Antibody variants against a cyanobacterial Hfq-related protein

The target was an Hfq-related domain-containing protein from Cyanobacteriota.

Target sequence: MTAFDTGFPSVRQIQSFIKNKTPIEIGLMTNKTLEGVVKWQDQNCLSLVTTSQEKILVWIQAIAYIRYR

Starting Fv, with heavy (HC) and light (LC) chains each numbered sequentially: VH: QVQLVQSGAEVKKPGASVKVSCKAFGYTFTDYEMHWVRQAPGQGLEWVGWIDPEDGDTNYAQKFQGRVTMTRDTSISTAYMELSRLRSDDTAVYYCARPMIPWPRITGLGYWGQGTMVTVSS VL: DIQMTQSPSSVSASVGDRVTIACRASQSVSKYLNWYQQRPGKAPQLLIYAASNLQSGVPSRFSGSGSGTDFTLTINSLQPEDFATYYCQQSYDDPYTFGGGTKLEIK

Co-folded model of the target and the binder:
Amino acid sequence: MTAFDTGFPSVRQIQSFIKNKTPIEIGLMTNKTLEGVVKWQDQNCLSLVTTSQEKILVWIQAIAYIRYR
Amino acid sequence: QVQLVQSGAEVKKPGASVKVSCKAFGYTFTDYEMHWVRQAPGQGLEWVGWIDPEDGDTNYAQKFQGRVTMTRDTSISTAYMELSRLRSDDTAVYYCARPMIPWPRITGLGYWGQGTMVTVSS
Amino acid sequence: DIQMTQSPSSVSASVGDRVTIACRASQSVSKYLNWYQQRPGKAPQLLIYAASNLQSGVPSRFSGSGSGTDFTLTINSLQPEDFATYYCQQSYDDPYTFGGGTKLEIK
Repeated sequence: MTAFDTGFPSVRQIQSFIKNKTPIEIGLMTNKTLEGVVKWQDQNCLSLVTTSQEKILVWIQAIAYIRYR
Repeated sequence: QVQLVQSGAEVKKPGASVKVSCKAFGYTFTDYEMHWVRQAPGQGLEWVGWIDPEDGDTNYAQKFQGRVTMTRDTSISTAYMELSRLRSDDTAVYYCARPMIPWPRITGLGYWGQGTMVTVSS
Repeated sequence: DIQMTQSPSSVSASVGDRVTIACRASQSVSKYLNWYQQRPGKAPQLLIYAASNLQSGVPSRFSGSGSGTDFTLTINSLQPEDFATYYCQQSYDDPYTFGGGTKLEIK
């Protein structure tokens, strides 16, 4: 299993978010948005801690975009 | 219960240095940044910087760059802030403070030390 | 640096009053705005984090709102223990910056 294929720039970008504790906005395919920090990732999920300190597993296939500064 | 206990008050002359300590209790010291905030008498709050106790990385407000050094000793769960070339306008209460959760940007500074008064006078 | 402007600088109010304190950032800080209460001779205490989330143990008469550049702290039904100085603070970008404070005094 290759949980993080570092040949993909998207994987490297999310690793950077985790390392730098970067606040992000996740836009879901449903147009709902989530805001917080990524705690960890694997090949299927991002673990998000929201601005209200909720813990959410986000399936990567459900993500339309990630906005960051 | 999380507690931050700071060293006692200091009186210094202009040009001297001061080193304030902040001992952490009730949590894993290396999991959270330690922030330093000061307050001159009758004035508002001013952020000085932070240290990451895990690796010793720091970030200082530009006005303190070159005069402040933040360090830590993980064996005794203690953070330090040293300010050199003191001036009278460095007279303030210096606080250490810890964020509520390990991700400081999405939270506030939830735990504060009692403060250390540093007086700089001729 | 992101400048934080608080208004008013002081308020005179009576027990039972509703008080509103404003905080404006010089550029967007998203929701990353915190509110602190400071009683004389004491360290600040966190009241509100991420604009609107009430810190544990803080009475429900405190509330926060806003996003981007404009934020408000509201105290409903003011109590004697609420007479203190209040600070907003952005945590969006280093250096963290505080508003100038709002001193709340008994009328």

All structures and binding outcomes here came from computer modelling, and none was measured.

The first variant carried LC Y92W in CDR-L3, where the tyrosine lay against target Arg69. Predicted affinity rose, and this became the current lead. The tryptophan reached target Pro23, Ile24, Arg67 and Tyr68 as well as Arg69, so its larger ring probably covered this patch more fully. Nearby, LC hydrogen bonds to target Glu35 gave way to bonds with Glu25 and Arg67.

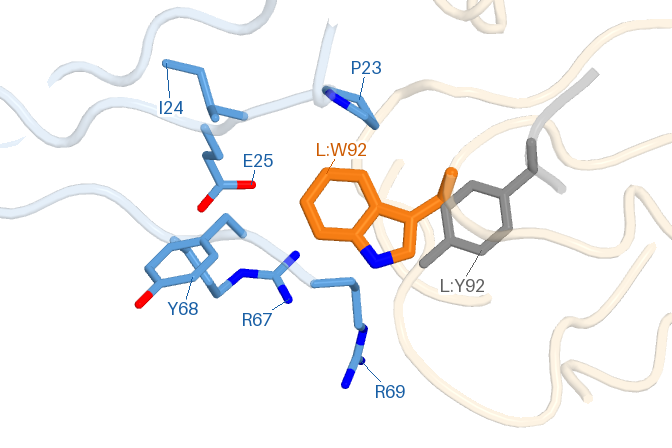
LC Y92W, with the old side chain gray, the new one orange, and target residues including Pro23, Tyr68 and Arg69 blue. These views use one predicted model apiece and draw its polar contacts as dashes; the discussion ignores those that don't recur across predictions.

HC R105V was paired with LC W92Y, changing a CDR-H3 arginine that touched target Pro23 and the tryptophan just installed. Computed binding went down sharply, and no reliable pose emerged. Losing the broad ring likely contributed, but the valine's share could not be separated.

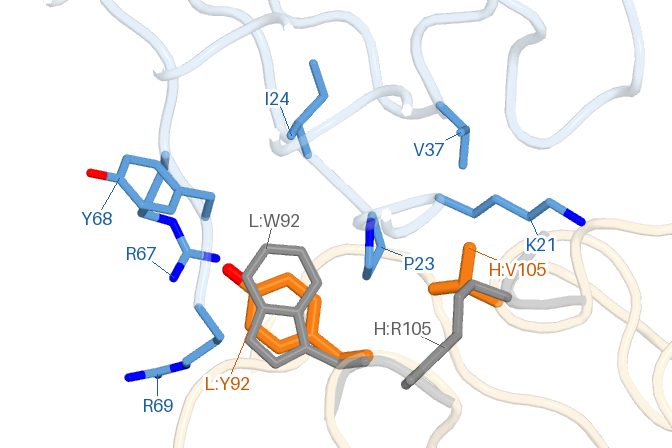
HC R105V and LC W92Y laid onto the lead's pose, near target Pro23 and Arg69.

HC R105K altered that contact with target Pro23 on its own. The variant ranked worse. Lysine kept both the positive charge and the contact, suggesting that arginine's flat guanidinium group offered something beyond charge.

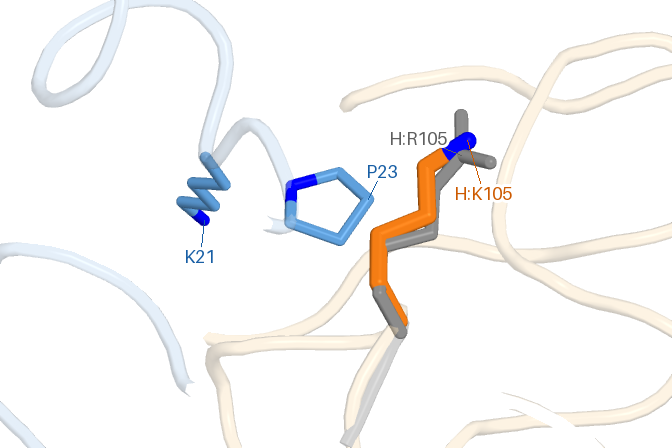
HC R105K beside target Lys21 and Pro23.

In CDR-L1, LC S28A and K31Q replaced a serine hydrogen-bonded to target Arg67 and a lysine resting against target Glu35. Predicted affinity fell steeply. The complex could not be modelled with confidence, though losing a hydroxyl, or a positive charge beside an acid, could each have been costly.

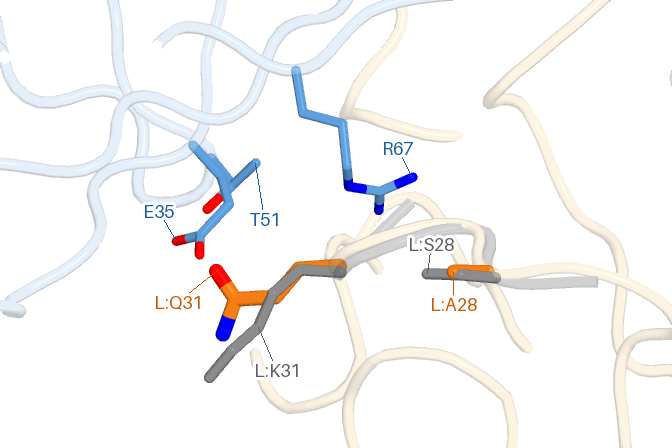
LC S28A and K31Q overlaid on the lead's pose, with target Glu35, Thr51 and Arg67.

HC P104W came with LC W92D. The proline only grazed target Lys21, whereas the tryptophan spanned the patch from target Pro23 to Arg69. The pair badly underperformed in silico and gave no dependable pose. Aspartate could hardly replace an aromatic surface, and removing proline may also have loosened CDR-H3.

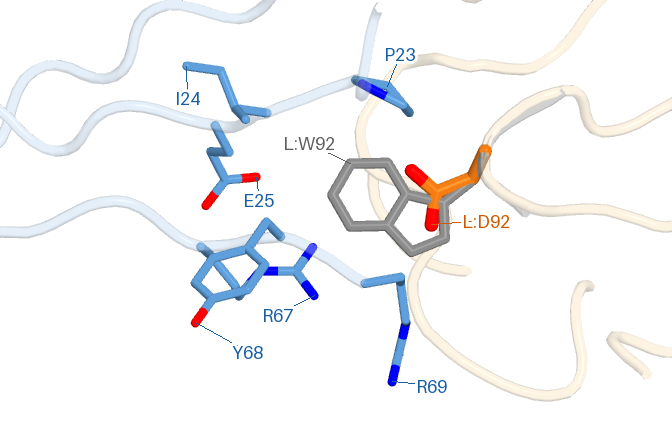
LC W92D placed on the lead's pose, among target Pro23, Arg67, Tyr68 and Arg69.

LC D93Q swapped an aspartate lying against target Arg69 for a longer, neutral amide. It ranked far worse, with the binding geometry left uncertain. The aspartate had formed a salt bridge with that arginine in the starting model, so lost charge attraction was a plausible cause.

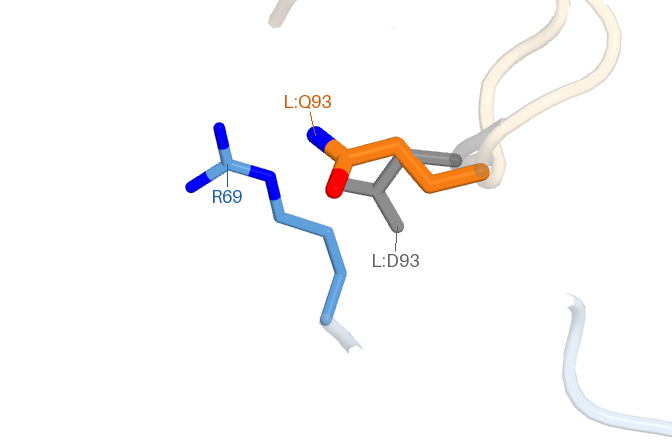
LC D93Q superimposed on the lead's pose beside target Arg69.

HC I101E and LC Y49G changed two residues that contacted target Gln53, the framework tyrosine also through a hydrogen bond. Computed binding dropped heavily. No trustworthy pose remained to show whether the gap left by glycine or the added charge mattered more.

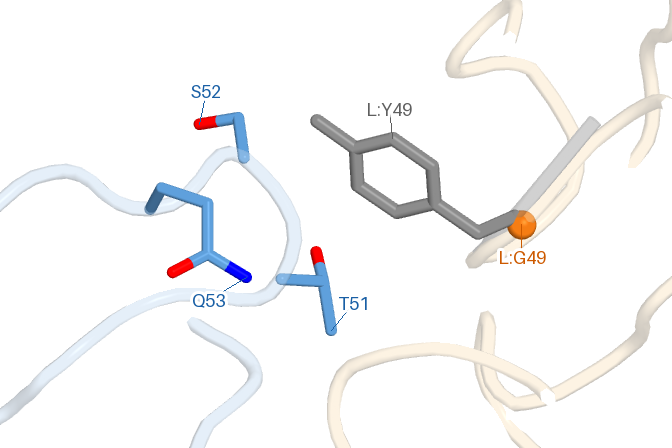
LC Y49G near target Thr51, Ser52 and Gln53.

HC R105W put an indole in place of the arginine next to target Pro23. Predicted affinity fell a long way, and the model found no convincing arrangement. The rigid ring may have been too bulky for a spot that accommodated a flexible chain.

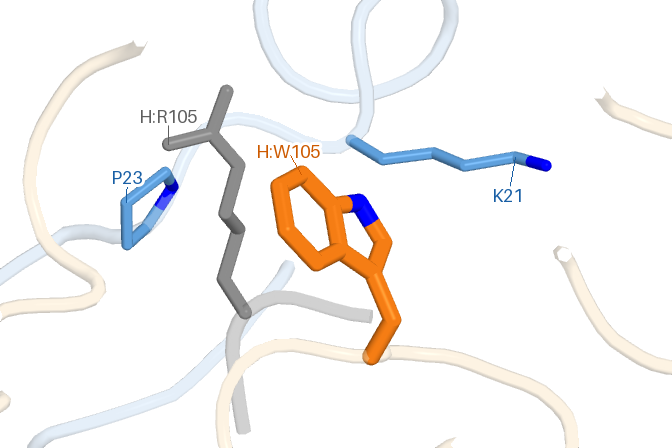
HC R105W with target Lys21 and Pro23.

HC R105M offered target Pro23 a flexible but uncharged substitute for the same arginine. This underperformed the current lead in silico. Methionine made no lasting contact, and despite small gains elsewhere, neighbouring CDR-H3 residues lost contacts with target Lys21, Val37 and Val49. Arginine may therefore have helped position the loop.

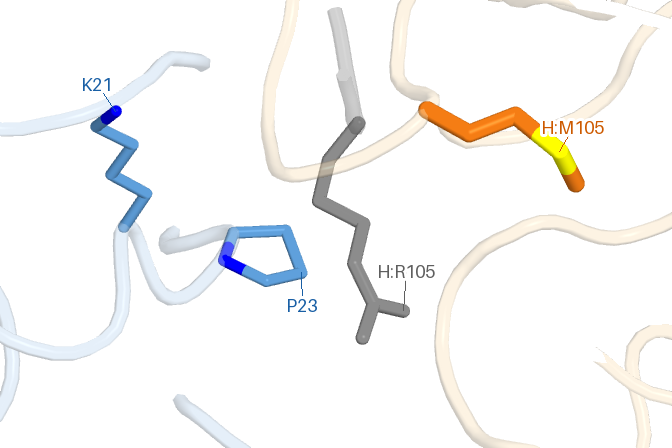
HC R105M next to target Lys21 and Pro23.

HC I106F changed an isoleucine nestled among target Val37, Val49, Thr50 and Thr51. The variant ranked much worse and could not be placed reliably. Both side chains are hydrophobic, so the likely problem was fitting a phenyl ring against this surface.

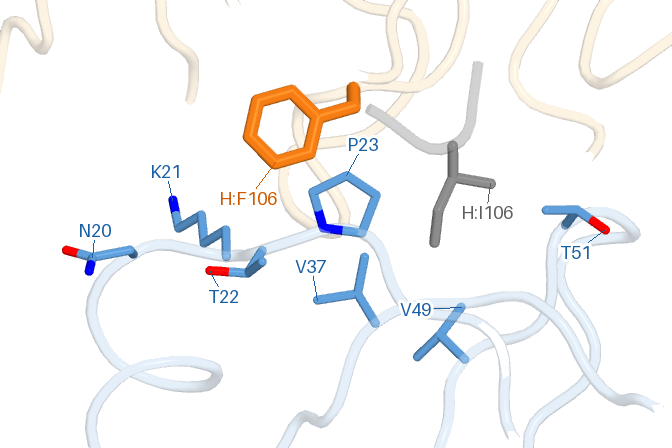
HC I106F laid onto the lead's pose, near target Val37, Val49 and Thr51.

HC I101S and W103Y were made together. The isoleucine had touched target Gln53, and the tryptophan had covered target Lys21, Val37, Lys39 and Val49. Computed binding went up, making this the current lead. Serine only brushed Gln53, and tyrosine kept all the ring's partners except Lys21. HC Ile106 traded target Thr50 for Gly36, while HC Pro102 lost its backbone hydrogen bond to target Lys21. These changes, mostly losses, did not explain the gain.

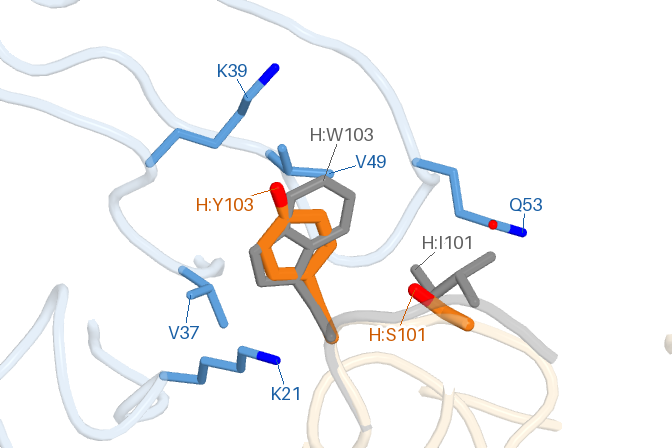
HC I101S and W103Y with target Lys21, Val37, Lys39, Val49 and Gln53.

HC I106E and LC W92Y replaced the isoleucine now against target Gly36, Val37 and Thr51, and the tryptophan over the target's Pro23 and Arg69 patch. A large fall in predicted affinity followed, with no credible pose. Burying a carboxylate on a largely nonpolar surface may have compounded the smaller ring.

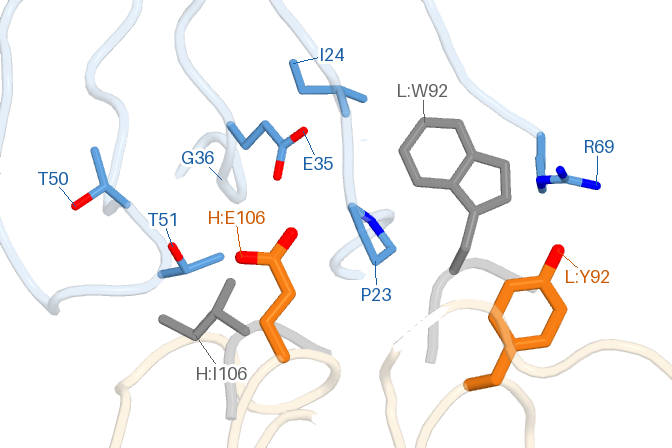
HC I106E and LC W92Y near target Pro23, Gly36, Thr51 and Arg69.

HC R105G removed the arginine side chain that leaned on target Pro23. It ranked worse. Glycine had no stable contact, and LC Asn53 lost a hydrogen bond to the target Thr51 backbone. New contacts elsewhere with target Lys21 and Arg69 apparently did not compensate.

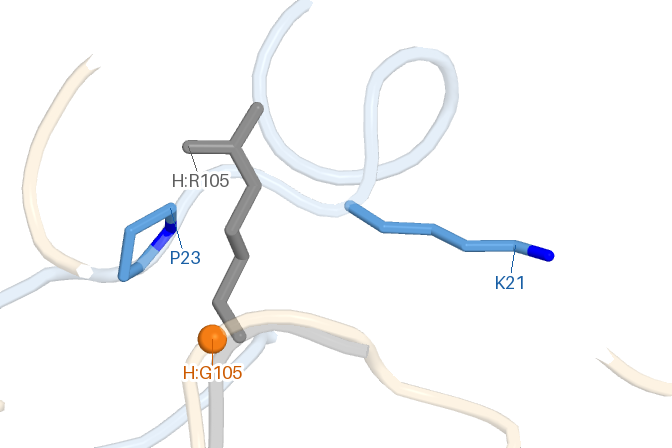
HC R105G alongside target Lys21 and Pro23.

LC S28Q and A50N enlarged the serine bonded to target Arg67 and the CDR-L2 alanine against target Thr51. Computed binding went down markedly. Both new residues still touched their partners, but the hydrogen bond to Arg67 was gone. That loss or crowding at Thr51 might have been responsible.

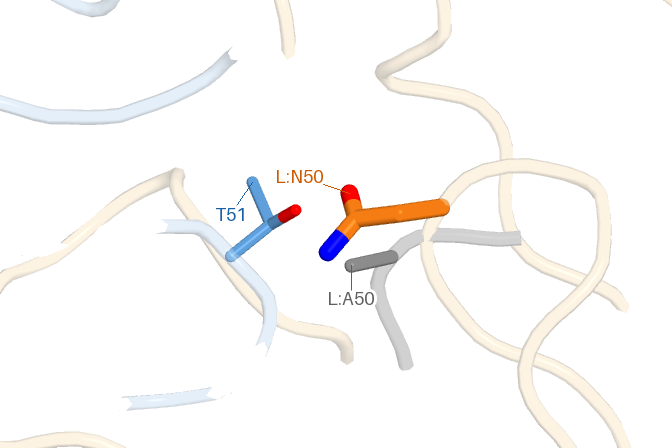
LC A50N beside target Thr51.

HC I106F was combined with LC W92Y, altering the residues facing the target's Val37 and Arg69 patches, respectively. The combination fell far short of the current lead in silico and yielded no reliable structure. This agreed with the separate comparisons, in which isoleucine and tryptophan had each been preferred.

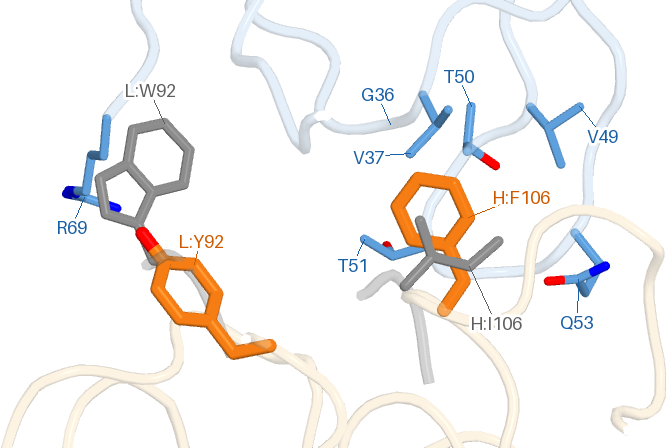
HC I106F and LC W92Y with target Val37, Val49, Thr51 and Arg69.

HC D57Q changed a CDR-H2 residue with no persistent target contact, while LC W92Y again changed the broadly engaged tryptophan. The variant ranked far worse. Glutamine stayed unengaged, and tyrosine retained only target Pro23 and Arg69. Contacts with target Glu25, Glu35 and Lys39 were lost elsewhere. The smaller ring seemed the likelier cause, although the HC edit was never tested alone.

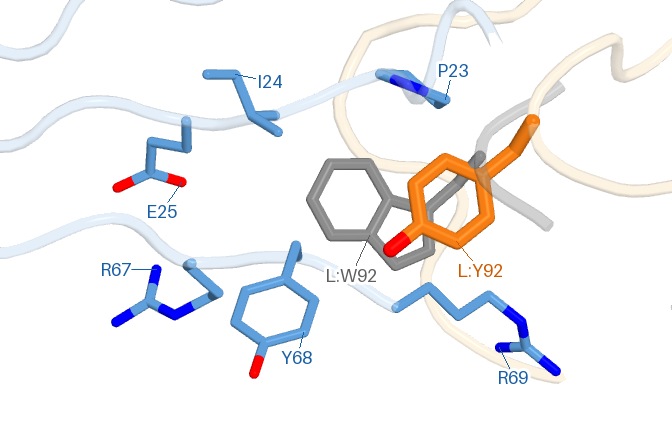
LC W92Y among target Pro23, Ile24, Arg67, Tyr68 and Arg69.

HC P102E and Y103W replaced a proline skimming target Lys21 and the tyrosine on target Val37, Lys39 and Val49. Predicted affinity rose, and both edits entered the current lead. HC Glu102 made a backbone hydrogen bond to Lys21, and HC Trp103 added Lys21 to the ring's partners. An acid may also have suited the nearby lysines, but neither edit could be credited alone.

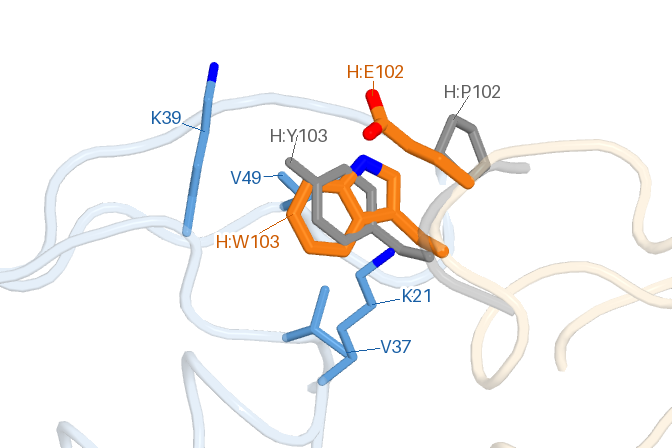
HC P102E and Y103W with target Lys21, Val37, Lys39 and Val49.

LC Y49T and A50T put threonines in place of the tyrosine that touched and hydrogen-bonded to target Gln53 and the alanine on target Thr51. Computed binding dropped steeply, leaving the pose unresolved. Threonine was perhaps too short at one position or too broad at the other.

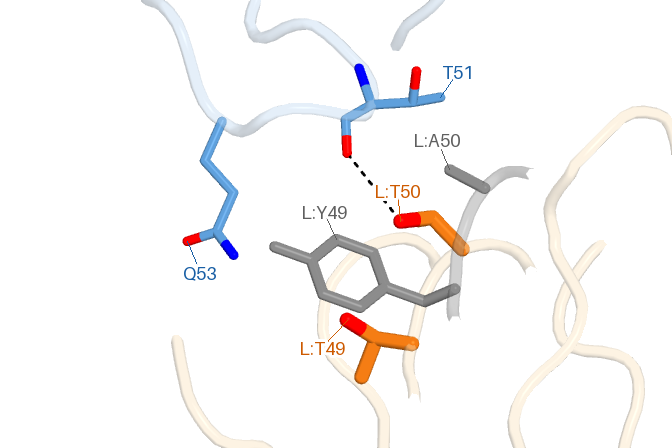
LC Y49T and A50T overlaid on the lead's pose, near target Thr51 and Gln53.

The best design overall carried LC Y92W, HC I101S and HC P102E, with HC Trp103 restored, and it ranked far better than the start.

Its sequence was: VH: QVQLVQSGAEVKKPGASVKVSCKAFGYTFTDYEMHWVRQAPGQGLEWVGWIDPEDGDTNYAQKFQGRVTMTRDTSISTAYMELSRLRSDDTAVYYCARPMSEWPRITGLGYWGQGTMVTVSS VL: DIQMTQSPSSVSASVGDRVTIACRASQSVSKYLNWYQQRPGKAPQLLIYAASNLQSGVPSRFSGSGSGTDFTLTINSLQPEDFATYYCQQSWDDPYTFGGGTKLEIK

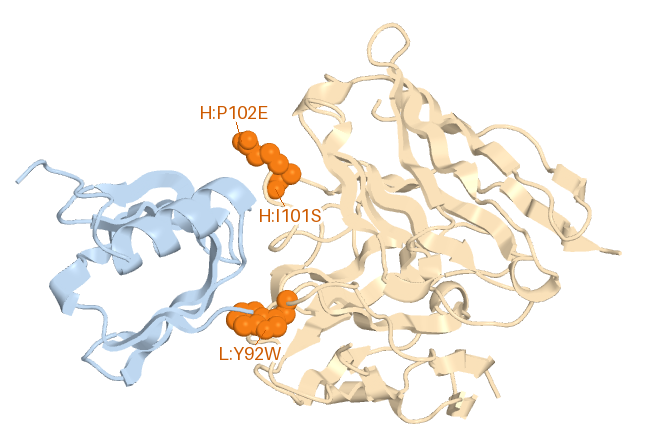
The whole final complex, with the target pale blue, the binder pale orange and side chains differing from the start as orange spheres.

Overall, the predictions favored tryptophan at LC 92, spread across target Pro23, Ile24 and Arg67 to Arg69, with LC Asp93 pairing with Arg69. In CDR-H3 they favored an aromatic at HC 103 over target Val37, Lys39 and Val49, and a branched aliphatic, isoleucine, at HC 106. Arginine at HC 105 beat every replacement tried, despite lying near target Arg69. HC Ser101 and Glu102 were supported only as parts of paired edits.

Around this core, the best model had LC Tyr32 hydrogen-bonded to the target backbone at Ile24 and Gly36, LC Lys31 against target Glu35, LC Tyr49 on target Gln53 and the small LC Ala50 on target Thr51. The predictions argued against aromatic bulk at HC 105 or 106, a smaller residue at LC 92 and a neutral amide at LC 93. On the weaker evidence of paired edits, they also disfavored an acid at HC 106 and changes to LC Ser28, Lys31, Tyr49 or Ala50.